Researcher: The target is a DUF985 domain-containing protein.

Target sequence: MHPTAAALIRSLDLAPHPEGGHYRRIHASARQVTDNGQTRPAMTAIRFLLSAGECSAWHRVDAEETWHWQLGDALELLIYDTCTEQVQRVIVDAAERGEPMHVVPAGCWQAARSLGDFTLAGCTVSPGFVWEGFALLDKASPLAARLATLLPR

Starting minibinder: SKKEEAIELLKEFRKLLKKAPATSGMEFLADMFEDAMQKLEQGEFEKVIKAMKKALEFFKYFADNNGNDKSLPDIQEFFKKALKKLKKQ

This is the structural model for those sequences.
């Protein structure tokens, strides 16, 4: 692990995430909203760090998730929309090199990796993140096989 | 009652998390526990059951992708017992 990434994990008190990488929830709104009969915070925010060799595994959130580049190397963000069956590739980076902020639509599958030693990002979810609305892609699913054929890795 | 059973299960879960080493990667379970307590305070008992099922699912996924942890069997056994108890209705 790159020394700067290790230092950030310690100083920001980041912990492993089920999807991969390291995170810490830094905010969940006290204000609640109701979305499709589900009560949840109006917004949540995390710090999220990906090191070289790690990835944010394919996952889906039932709300809009915004990736905010903050520090380090460029991040490759992949978005798959089940309705259009297309993959979008976004480079999240400082404004002069890429998109410093990108919104993933609710219900799209997404995956990410650092294109260098590490990337530190902020992730905000609105309406706020709830674990009931989070799903990891089953590696044995037909979709996982399909995504593997669409992406040269 | 469902409320009393949910309270006792969440207290037992908290004790289990306190036994885990700080470097074990159990912090996402703590976040899920806080979210489950909030649902309980709102009277959403069925959602507490769903939250516990999700926690076990993610715990298994995490364990499969991050190597073995000697505490994993104890945590898995707790989840199975708790879910069986809560599903009894």
């Amino acid at each position: 692990m790159h020394p700067t990434a290790a230092a950030l994990i310690r100083s920001l008190d980041l912990a492993p995430h089920p999807e991969g990488g390291h995170y810490r929830r830094i905010h969940a709104s006290a204000r609640q909203v109701t979305d499709n009969g589900q009560t949840r915070p109006a917004m949540t925010a995390i710090r999220f760090l990906l090191s070289a060799g790690e990835c944010s595994a394919w996952h889906r959130v039932d709300a809009e998730e915004t990736w905010h580049w903050q520090l380090g190397d460029a991040l490759e963000l992949l978005i798959y929309d089940t309705c259009t069956e297309q993959v979008q590739r976004v480079i999240v980076d400082a404004a002069e090199r890429g998109e410093p902020m990108h919104v993933v639509p609710a219900g799209c599958w997404q995956a990410a990796r650092s294109l260098g030693d590490f990337t530190l990002a902020g992730c905000t979810v609105s309406p706020g993140f709830v674990w009931e609305g989070f799903a990891l892609l089953d590696k044995a699913s037909p979709l996982a096989a399909r995504l593997a054929t669409l992406l040269p890795r | 009652s469902k409320k009393e059973e949910a309270i006792e299960l969440l207290k037992e879960f908290r004790k289990l998390l306190k036994k885990a080493p700080a470097t074990s990667g159990m912090e996402f379970l703590a976040d899920m526990f806080e979210d489950a307590m909030q649902k309980l305070e709102q009277g959403e008992f069925e959602k507490v059951i769903k939250a516990m099922k999700k926690a076990l699912e993610f715990f298994k996924y995490f364990a499969d992708n991050n190597g073995n942890d000697k505490s994993l069997p104890d945590i898995q056994e707790f989840f199975k017992k708790a879910l069986k108890k809560l599903k009894k209705q």

Modeller: Every structure and binding outcome here comes from prediction rather than measurement.

Researcher: On the binder's second helix, D31 hydrogen-bonds to the target's Y23. Can D31E be regarded as beneficial for engaging the target?

Modeller: Yes, the predicted benefit is large, and this mutant becomes the running best. E31 hydrogen-bonds to the target's Y23 and W131 and lies against both rings. It also forms a salt bridge with target R25, which binder D35 gives up. The extra methylene probably lets the carboxylate reach all three partners at once.

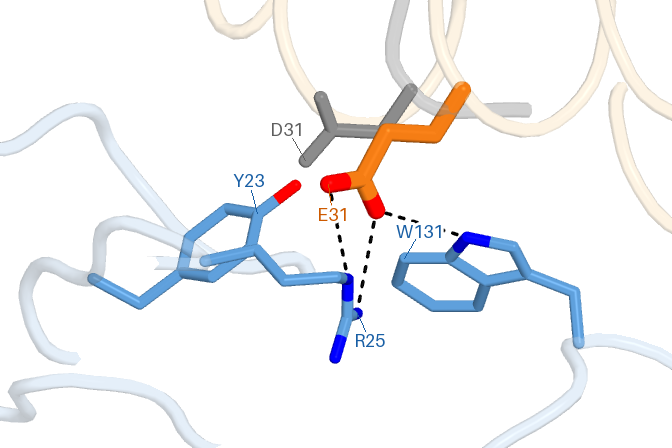
D31E is shown with target Y23, R25 and W131, with the old side chain gray, the new one orange and target residues blue. Only one of the repeated predictions is pictured each time, with dashes for its possible hydrogen bonds; the text follows the consensus of the predictions, so the two can differ.

Researcher: A turn earlier, binder E27 rests against target A15 and Y23. Is E27R expected to keep, gain or lose binding?

Modeller: It is expected to keep it, so the running best retains E27. The arginine still touches A15 and reaches target D13, making a salt bridge and a backbone hydrogen bond. Those bonds may only offset the lost Y23 contact and the cost of fixing a flexible side chain in place.

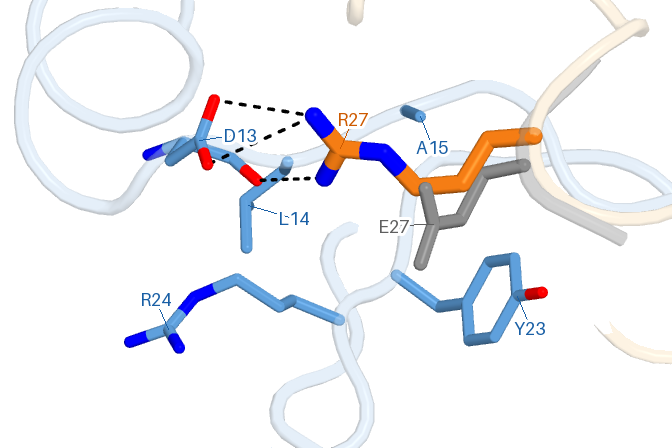
E27R is shown with target D13, L14, A15, Y23 and R24.

Researcher: Binder E31 bonds with target Y23, R25 and W131. Briefly: E31Y and binding?

Modeller: It severely impairs predicted binding, and E31 stays. The mutant cannot be placed reliably on the target, so there are no new contacts to describe. Tyrosine lacks the negative charge that suits R25, and its ring may crowd the target's aromatic side chains.

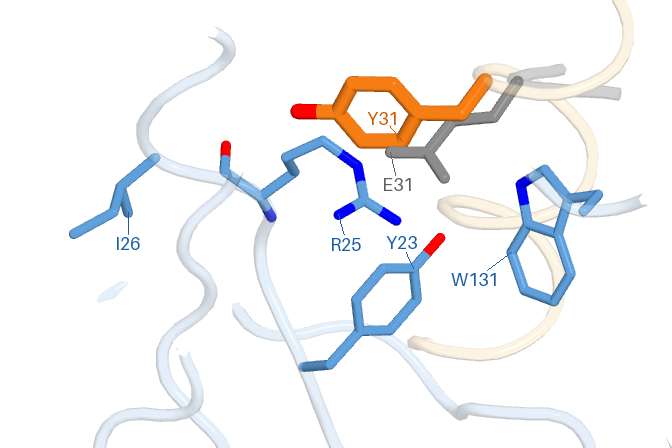
E31Y is laid onto the earlier design's pose beside target Y23, R25, I26 and W131.

Researcher: A51, on the binder's third helix, makes no consistent contact with the target. Can A51L be considered beneficial?

Modeller: Yes, predicted binding improves, and L51 joins the running best. Leucine reaches target W131 and E132. It plausibly fills space that alanine leaves open, burying more of the tryptophan's nonpolar surface.

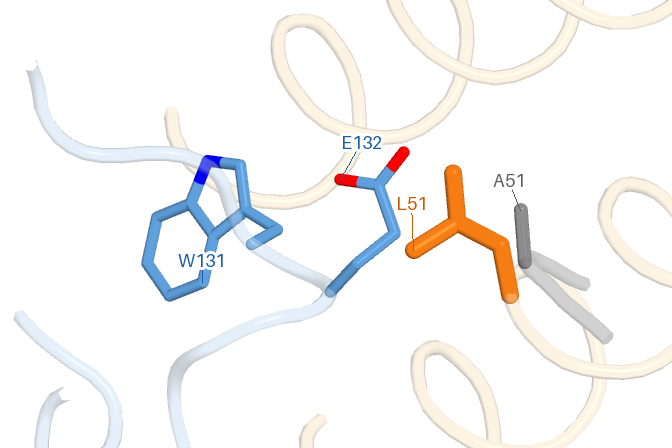
A51L is shown with target W131 and E132.

Researcher: E31L puts leucine in place of the binder glutamate that links target Y23, R25 and W131. Should this mutant keep, gain or lose binding?

Modeller: It is predicted to lose a great deal and is set aside. The binder shifts, L31 only grazes target A15, and the salt bridge from binder K39 to target E132 disappears. Leucine can supply neither hydrogen bonds nor charge, which suggests that nonpolar bulk alone cannot hold this site, even beside aromatic rings.

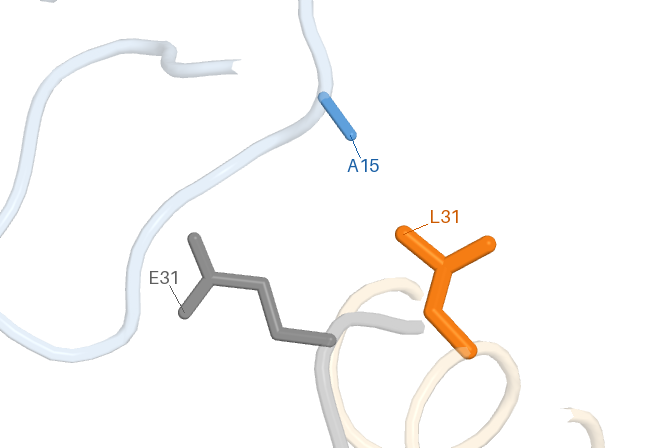
E31L is shown near target A15, with the old binder laid onto the new pose.

Researcher: Binder F28, on the second helix, touches target P18, Y23 and W131, with a backbone hydrogen bond to Y23. Binder F58, on the third, touches target P18, W131, F134 and L136. In short: F28I with F58W, and binding?

Modeller: Together they greatly impair predicted binding, so both phenylalanines stay. No dependable pose emerges. Isoleucine removes a flat ring while tryptophan enlarges one, and either could spoil the fit around P18 and W131. This mutant cannot separate their effects.

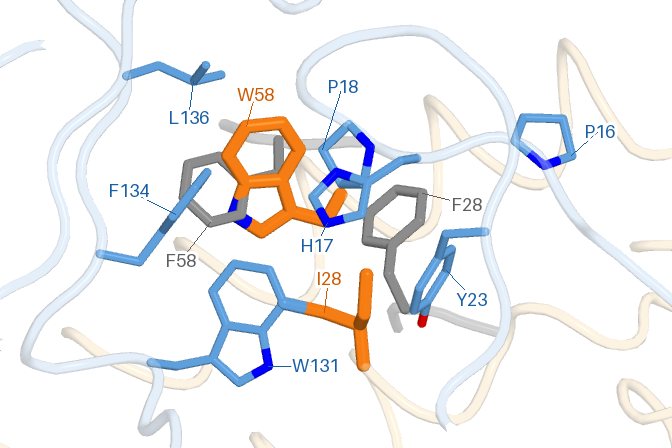
F28I and F58W are shown with target P16, H17, P18, Y23, W131, F134 and L136.

Researcher: Take binder F58 alone, in its patch of target P18, W131, F134 and L136. Can F58K be regarded as beneficial?

Modeller: No, it is predicted to be highly detrimental, and the running best is unchanged. Lysine only brushes P18 and loses the rest of the patch. A flexible chain with a charged tip is probably a poor cover for such a hydrophobic surface.

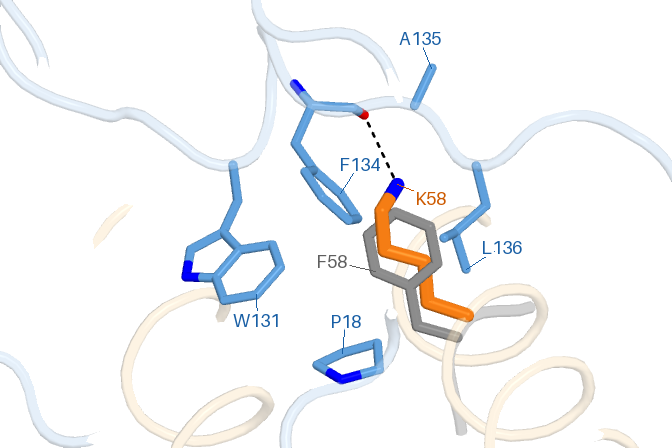
F58K is shown with target P18, W131, F134, A135 and L136.

Researcher: F58H offers that same patch a histidine in place of the binder's phenylalanine. Is binding likely to be kept, gained or lost?

Modeller: The prediction is that it is kept, and F58 remains in the running best. Histidine lies against target W131, F134 and L136, though it no longer reaches P18. Set beside the lysine result, this suggests that a flat ring of modest size is what matters, and that some polarity is tolerated.

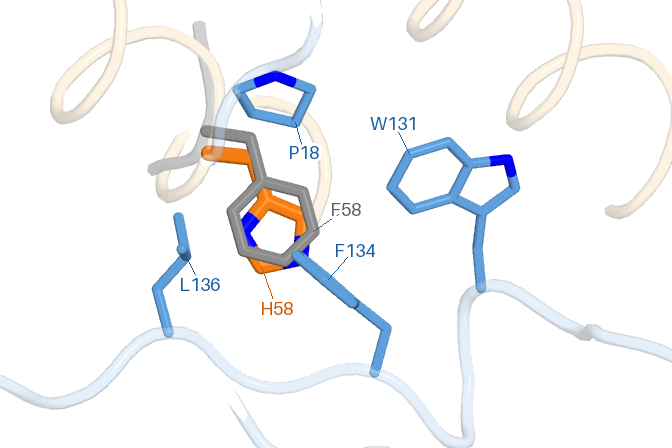
F58H is shown with target P18, W131, F134 and L136.

Researcher: Binder D35, on the second helix, sits near the like charge of target E132. Binder Q76, on the fourth, has no lasting target contact. Briefly: D35E with Q76Y, and binding?

Modeller: The pair improves predicted binding, and both mutations are carried forward. E35 lies along target V130 and W131 and hydrogen-bonds to the backbone of W131 and E132. It is still near the charge of E132, but binder K47 now forms a salt bridge with that residue. Y76 makes no stable contact, so the longer reach of E35 is the likelier explanation, although neither mutation is tested alone.

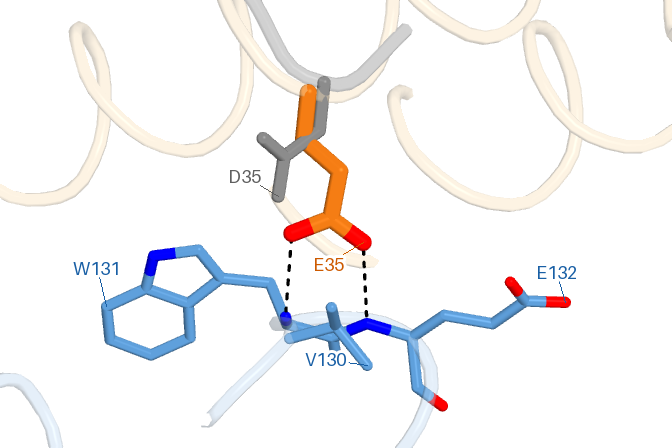
D35E is shown with target V130, W131 and E132.

Researcher: Binder E35 thus touches V130 and W131 and bonds to the target backbone, with a like charge nearby. Can the uncharged replacement E35L be considered beneficial?

Modeller: No, it is detrimental to predicted binding, so E35 stays. Leucine touches target W131 and E132, but the backbone hydrogen bonds are gone, as is the salt bridge from binder K47. Those polar interactions appear to be worth more than relief from charge repulsion.

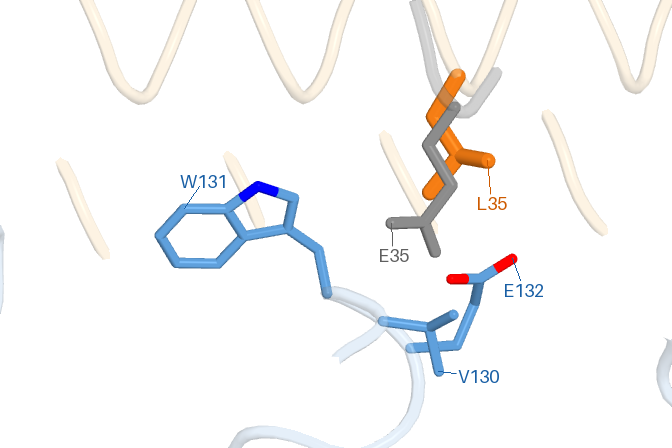
E35L is shown with target V130, W131 and E132.

Researcher: Binder F28 sits against target P18, Y23 and W131, while binder E31 bonds with Y23, R25 and W131. Is F28K with E31P expected to keep, gain or lose binding?

Modeller: A large loss is expected, and neither mutation is kept. The binder moves, leaving K28 against target P16, H17 and P18, while P31 only skims A15, P16 and Y23. The mutant gives up both a ring and the carboxylate's bonds, and proline may also distort the helix. How much each contributes is unresolved.

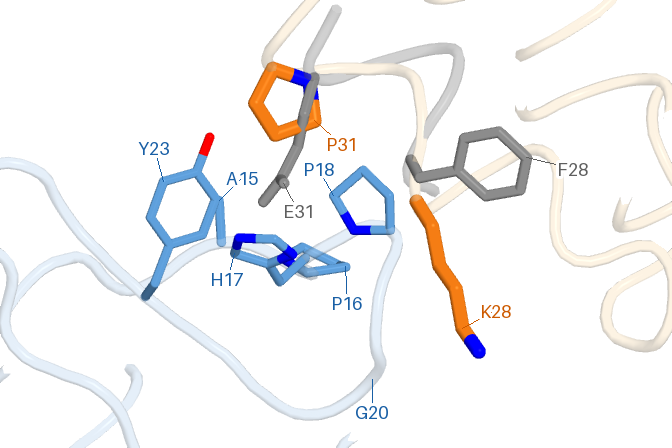
F28K and E31P are shown with target A15, P16, H17, P18, G20 and Y23, with the old binder laid onto the new pose.

Researcher: In the running best, binder E27 touches target A15 and Y23 and forms a salt bridge with R24. Its neighbour F28 covers target P18, Y23 and W131. In short: E27D with F28L, and binding?

Modeller: They impair predicted binding badly, and both are dropped. D27 retains only the A15 contact. L28 still meets P18, Y23 and W131 and adds target H17, but binder E31 no longer lies against W131. The shorter acid may fall short of R24, or leucine may support the site less well than a ring. Either mutation, or both, could be responsible.

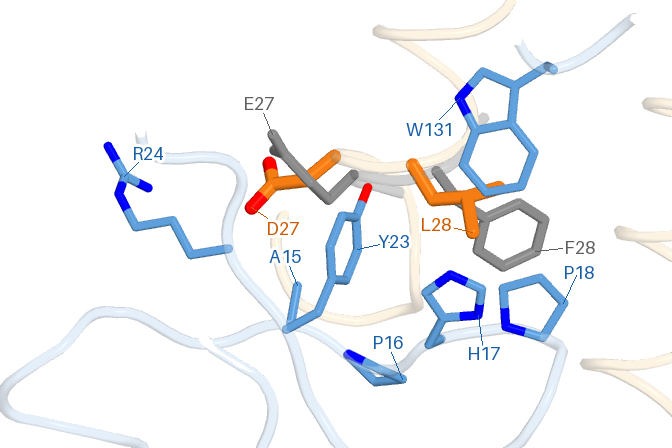
F28L and E27D are shown with target A15, P16, H17, P18, Y23, R24 and W131.

Researcher: E31R reverses the charge of the binder residue that pairs with target R25 and hydrogen-bonds to Y23 and W131. Can it be regarded as beneficial?

Modeller: No, the predicted harm is large, and E31 stays. The binder settles differently, with R31 against target A15 and away from the glutamate's partners. Repulsion from R25 is a plausible cause. Together with the other replacements here, this points to a need for both negative charge and glutamate's length.

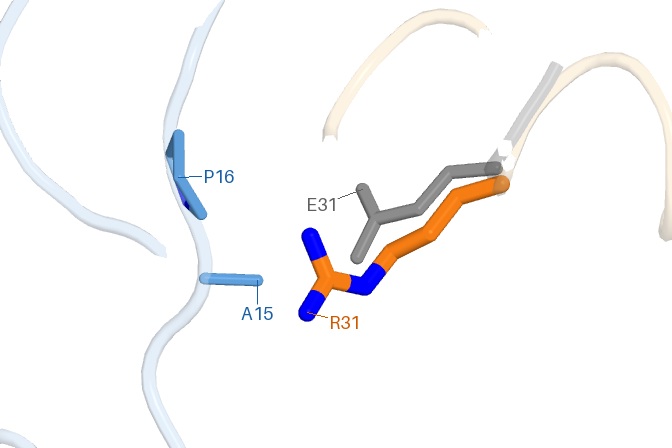
E31R is shown with target A15 and P16, with the old binder laid onto the new pose.

Researcher: T23 lies in a binder loop and has no regular contact with the target. Should T23V keep, gain or lose binding?

Modeller: It is predicted to keep it, and the running best retains T23. Valine does not engage the target either, so exchanging a hydroxyl for a methyl here probably leaves the interface undisturbed.

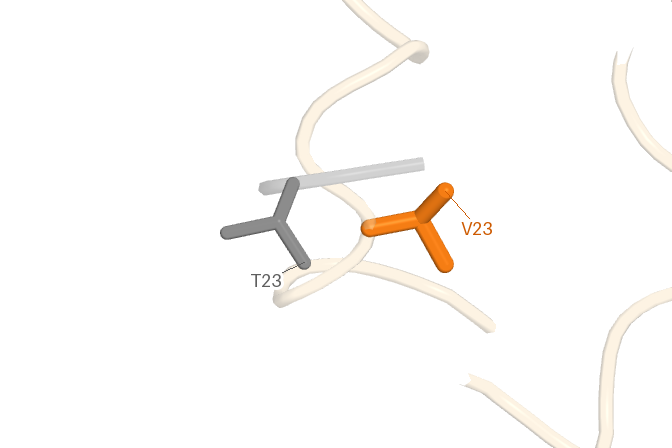
T23V is shown with no target residue close enough to be drawn.

Researcher: The adjacent binder loop residue, S24, also lacks a consistent target contact. Briefly: S24P and binding?

Modeller: It improves predicted binding, and P24 enters the running best. The proline makes only a glancing contact with target P16, which hardly explains the gain. Because proline restricts the backbone, it may steady the loop leading into the second helix, but that is an inference.

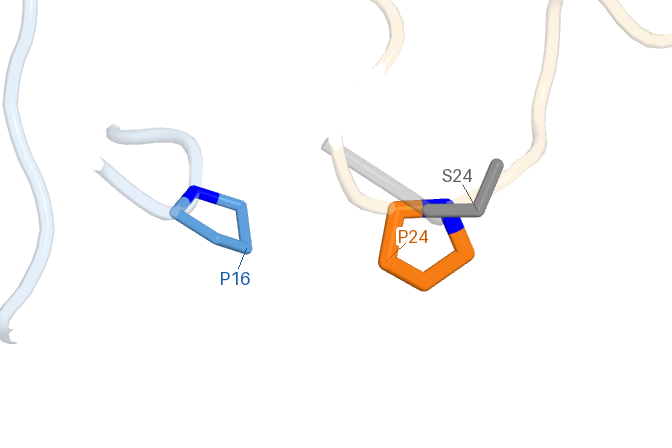
S24P is shown with target P16.

Researcher: Binder K47, on the third helix, lies against target E132 and forms a salt bridge with it. Can K47S be considered beneficial?

Modeller: No, it is predicted to be inconsequential, so K47 stays. Serine hydrogen-bonds to E132 instead. That bond may compensate, or the salt bridge may add little when binder K39 is also available to pair with E132.

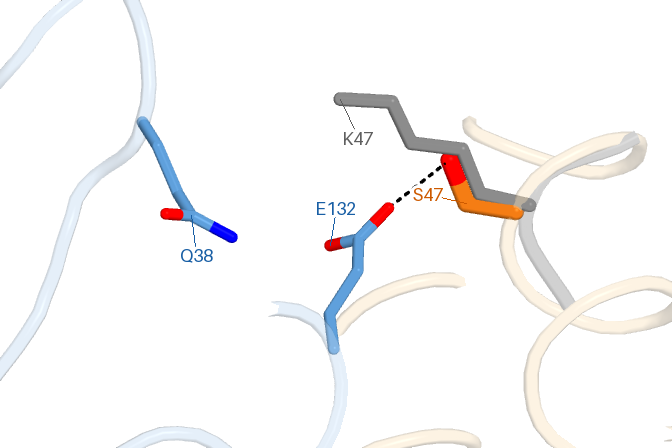
K47S is shown with target Q38 and E132.

Researcher: Q42, on the binder's second helix, has no persistent partner on the target. Is Q42R likely to keep, gain or lose binding?

Modeller: Modelled binding stays about the same, and Q42 is retained. Arginine just brushes target T39, probably too lightly to matter.

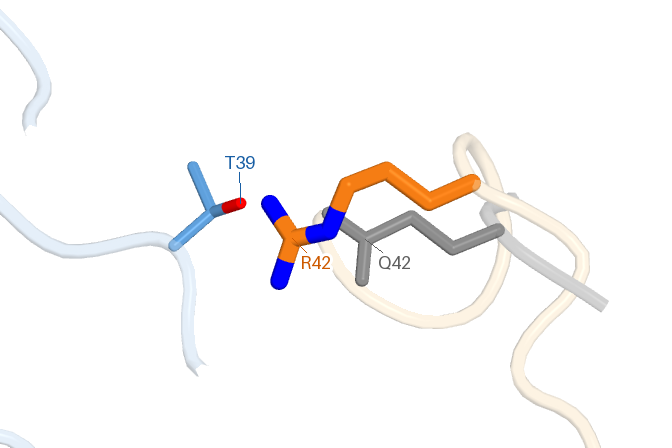
Q42R is shown with target T39.

Researcher: Which design is best overall?

Modeller: The one carrying S24P, D31E, D35E, A51L and Q76Y. It is predicted to bind far better than the starting design, and its interface is modelled with confidence.

Final sequence: SKKEEAIELLKEFRKLLKKAPATPGMEFLAEMFEEAMQKLEQGEFEKVIKLMKKALEFFKYFADNNGNDKSLPDIYEFFKKALKKLKKQ

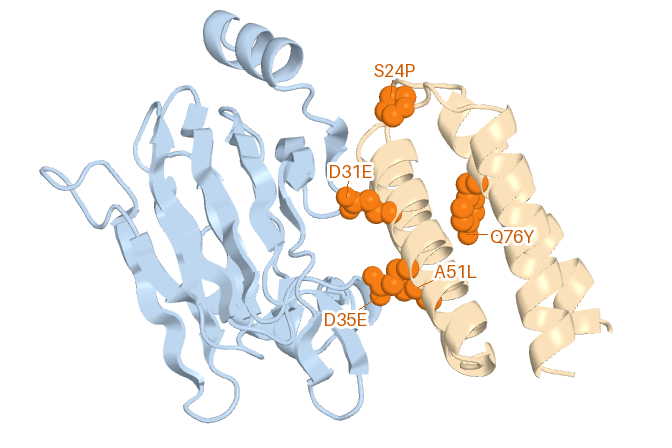
The whole final complex is shown with the target pale blue, the binder pale orange and the side chains that differ from the start as orange spheres.

Researcher: What does this target want from a binder?

Modeller: The predictions favor two helices that surround target W131 with nonpolar contacts and well-placed acids. The clearest preference is for glutamate at binder position 31, long enough to join target Y23, R25 and W131. Glutamate is also favored over leucine at binder position 35, where it reaches the target backbone despite a nearby like charge.

Around those acids, the predictions favor leucine at binder position 51 against W131, and a ring at 58, either phenylalanine or histidine, over target W131, F134 and L136. Phenylalanine is the safest choice at binder position 28, though its replacements all come paired with other mutations. Proline is favored at loop position 24. Binder M32, K39, K54, Y61 and F62 complete the interface but are untested, while the tolerance of E27R and K47S suggests some freedom at those positions.

The things to avoid are a shorter, uncharged or positive side chain at binder position 31, lysine at 58, and trading the hydrogen bonds at 35 for nonpolar contact alone.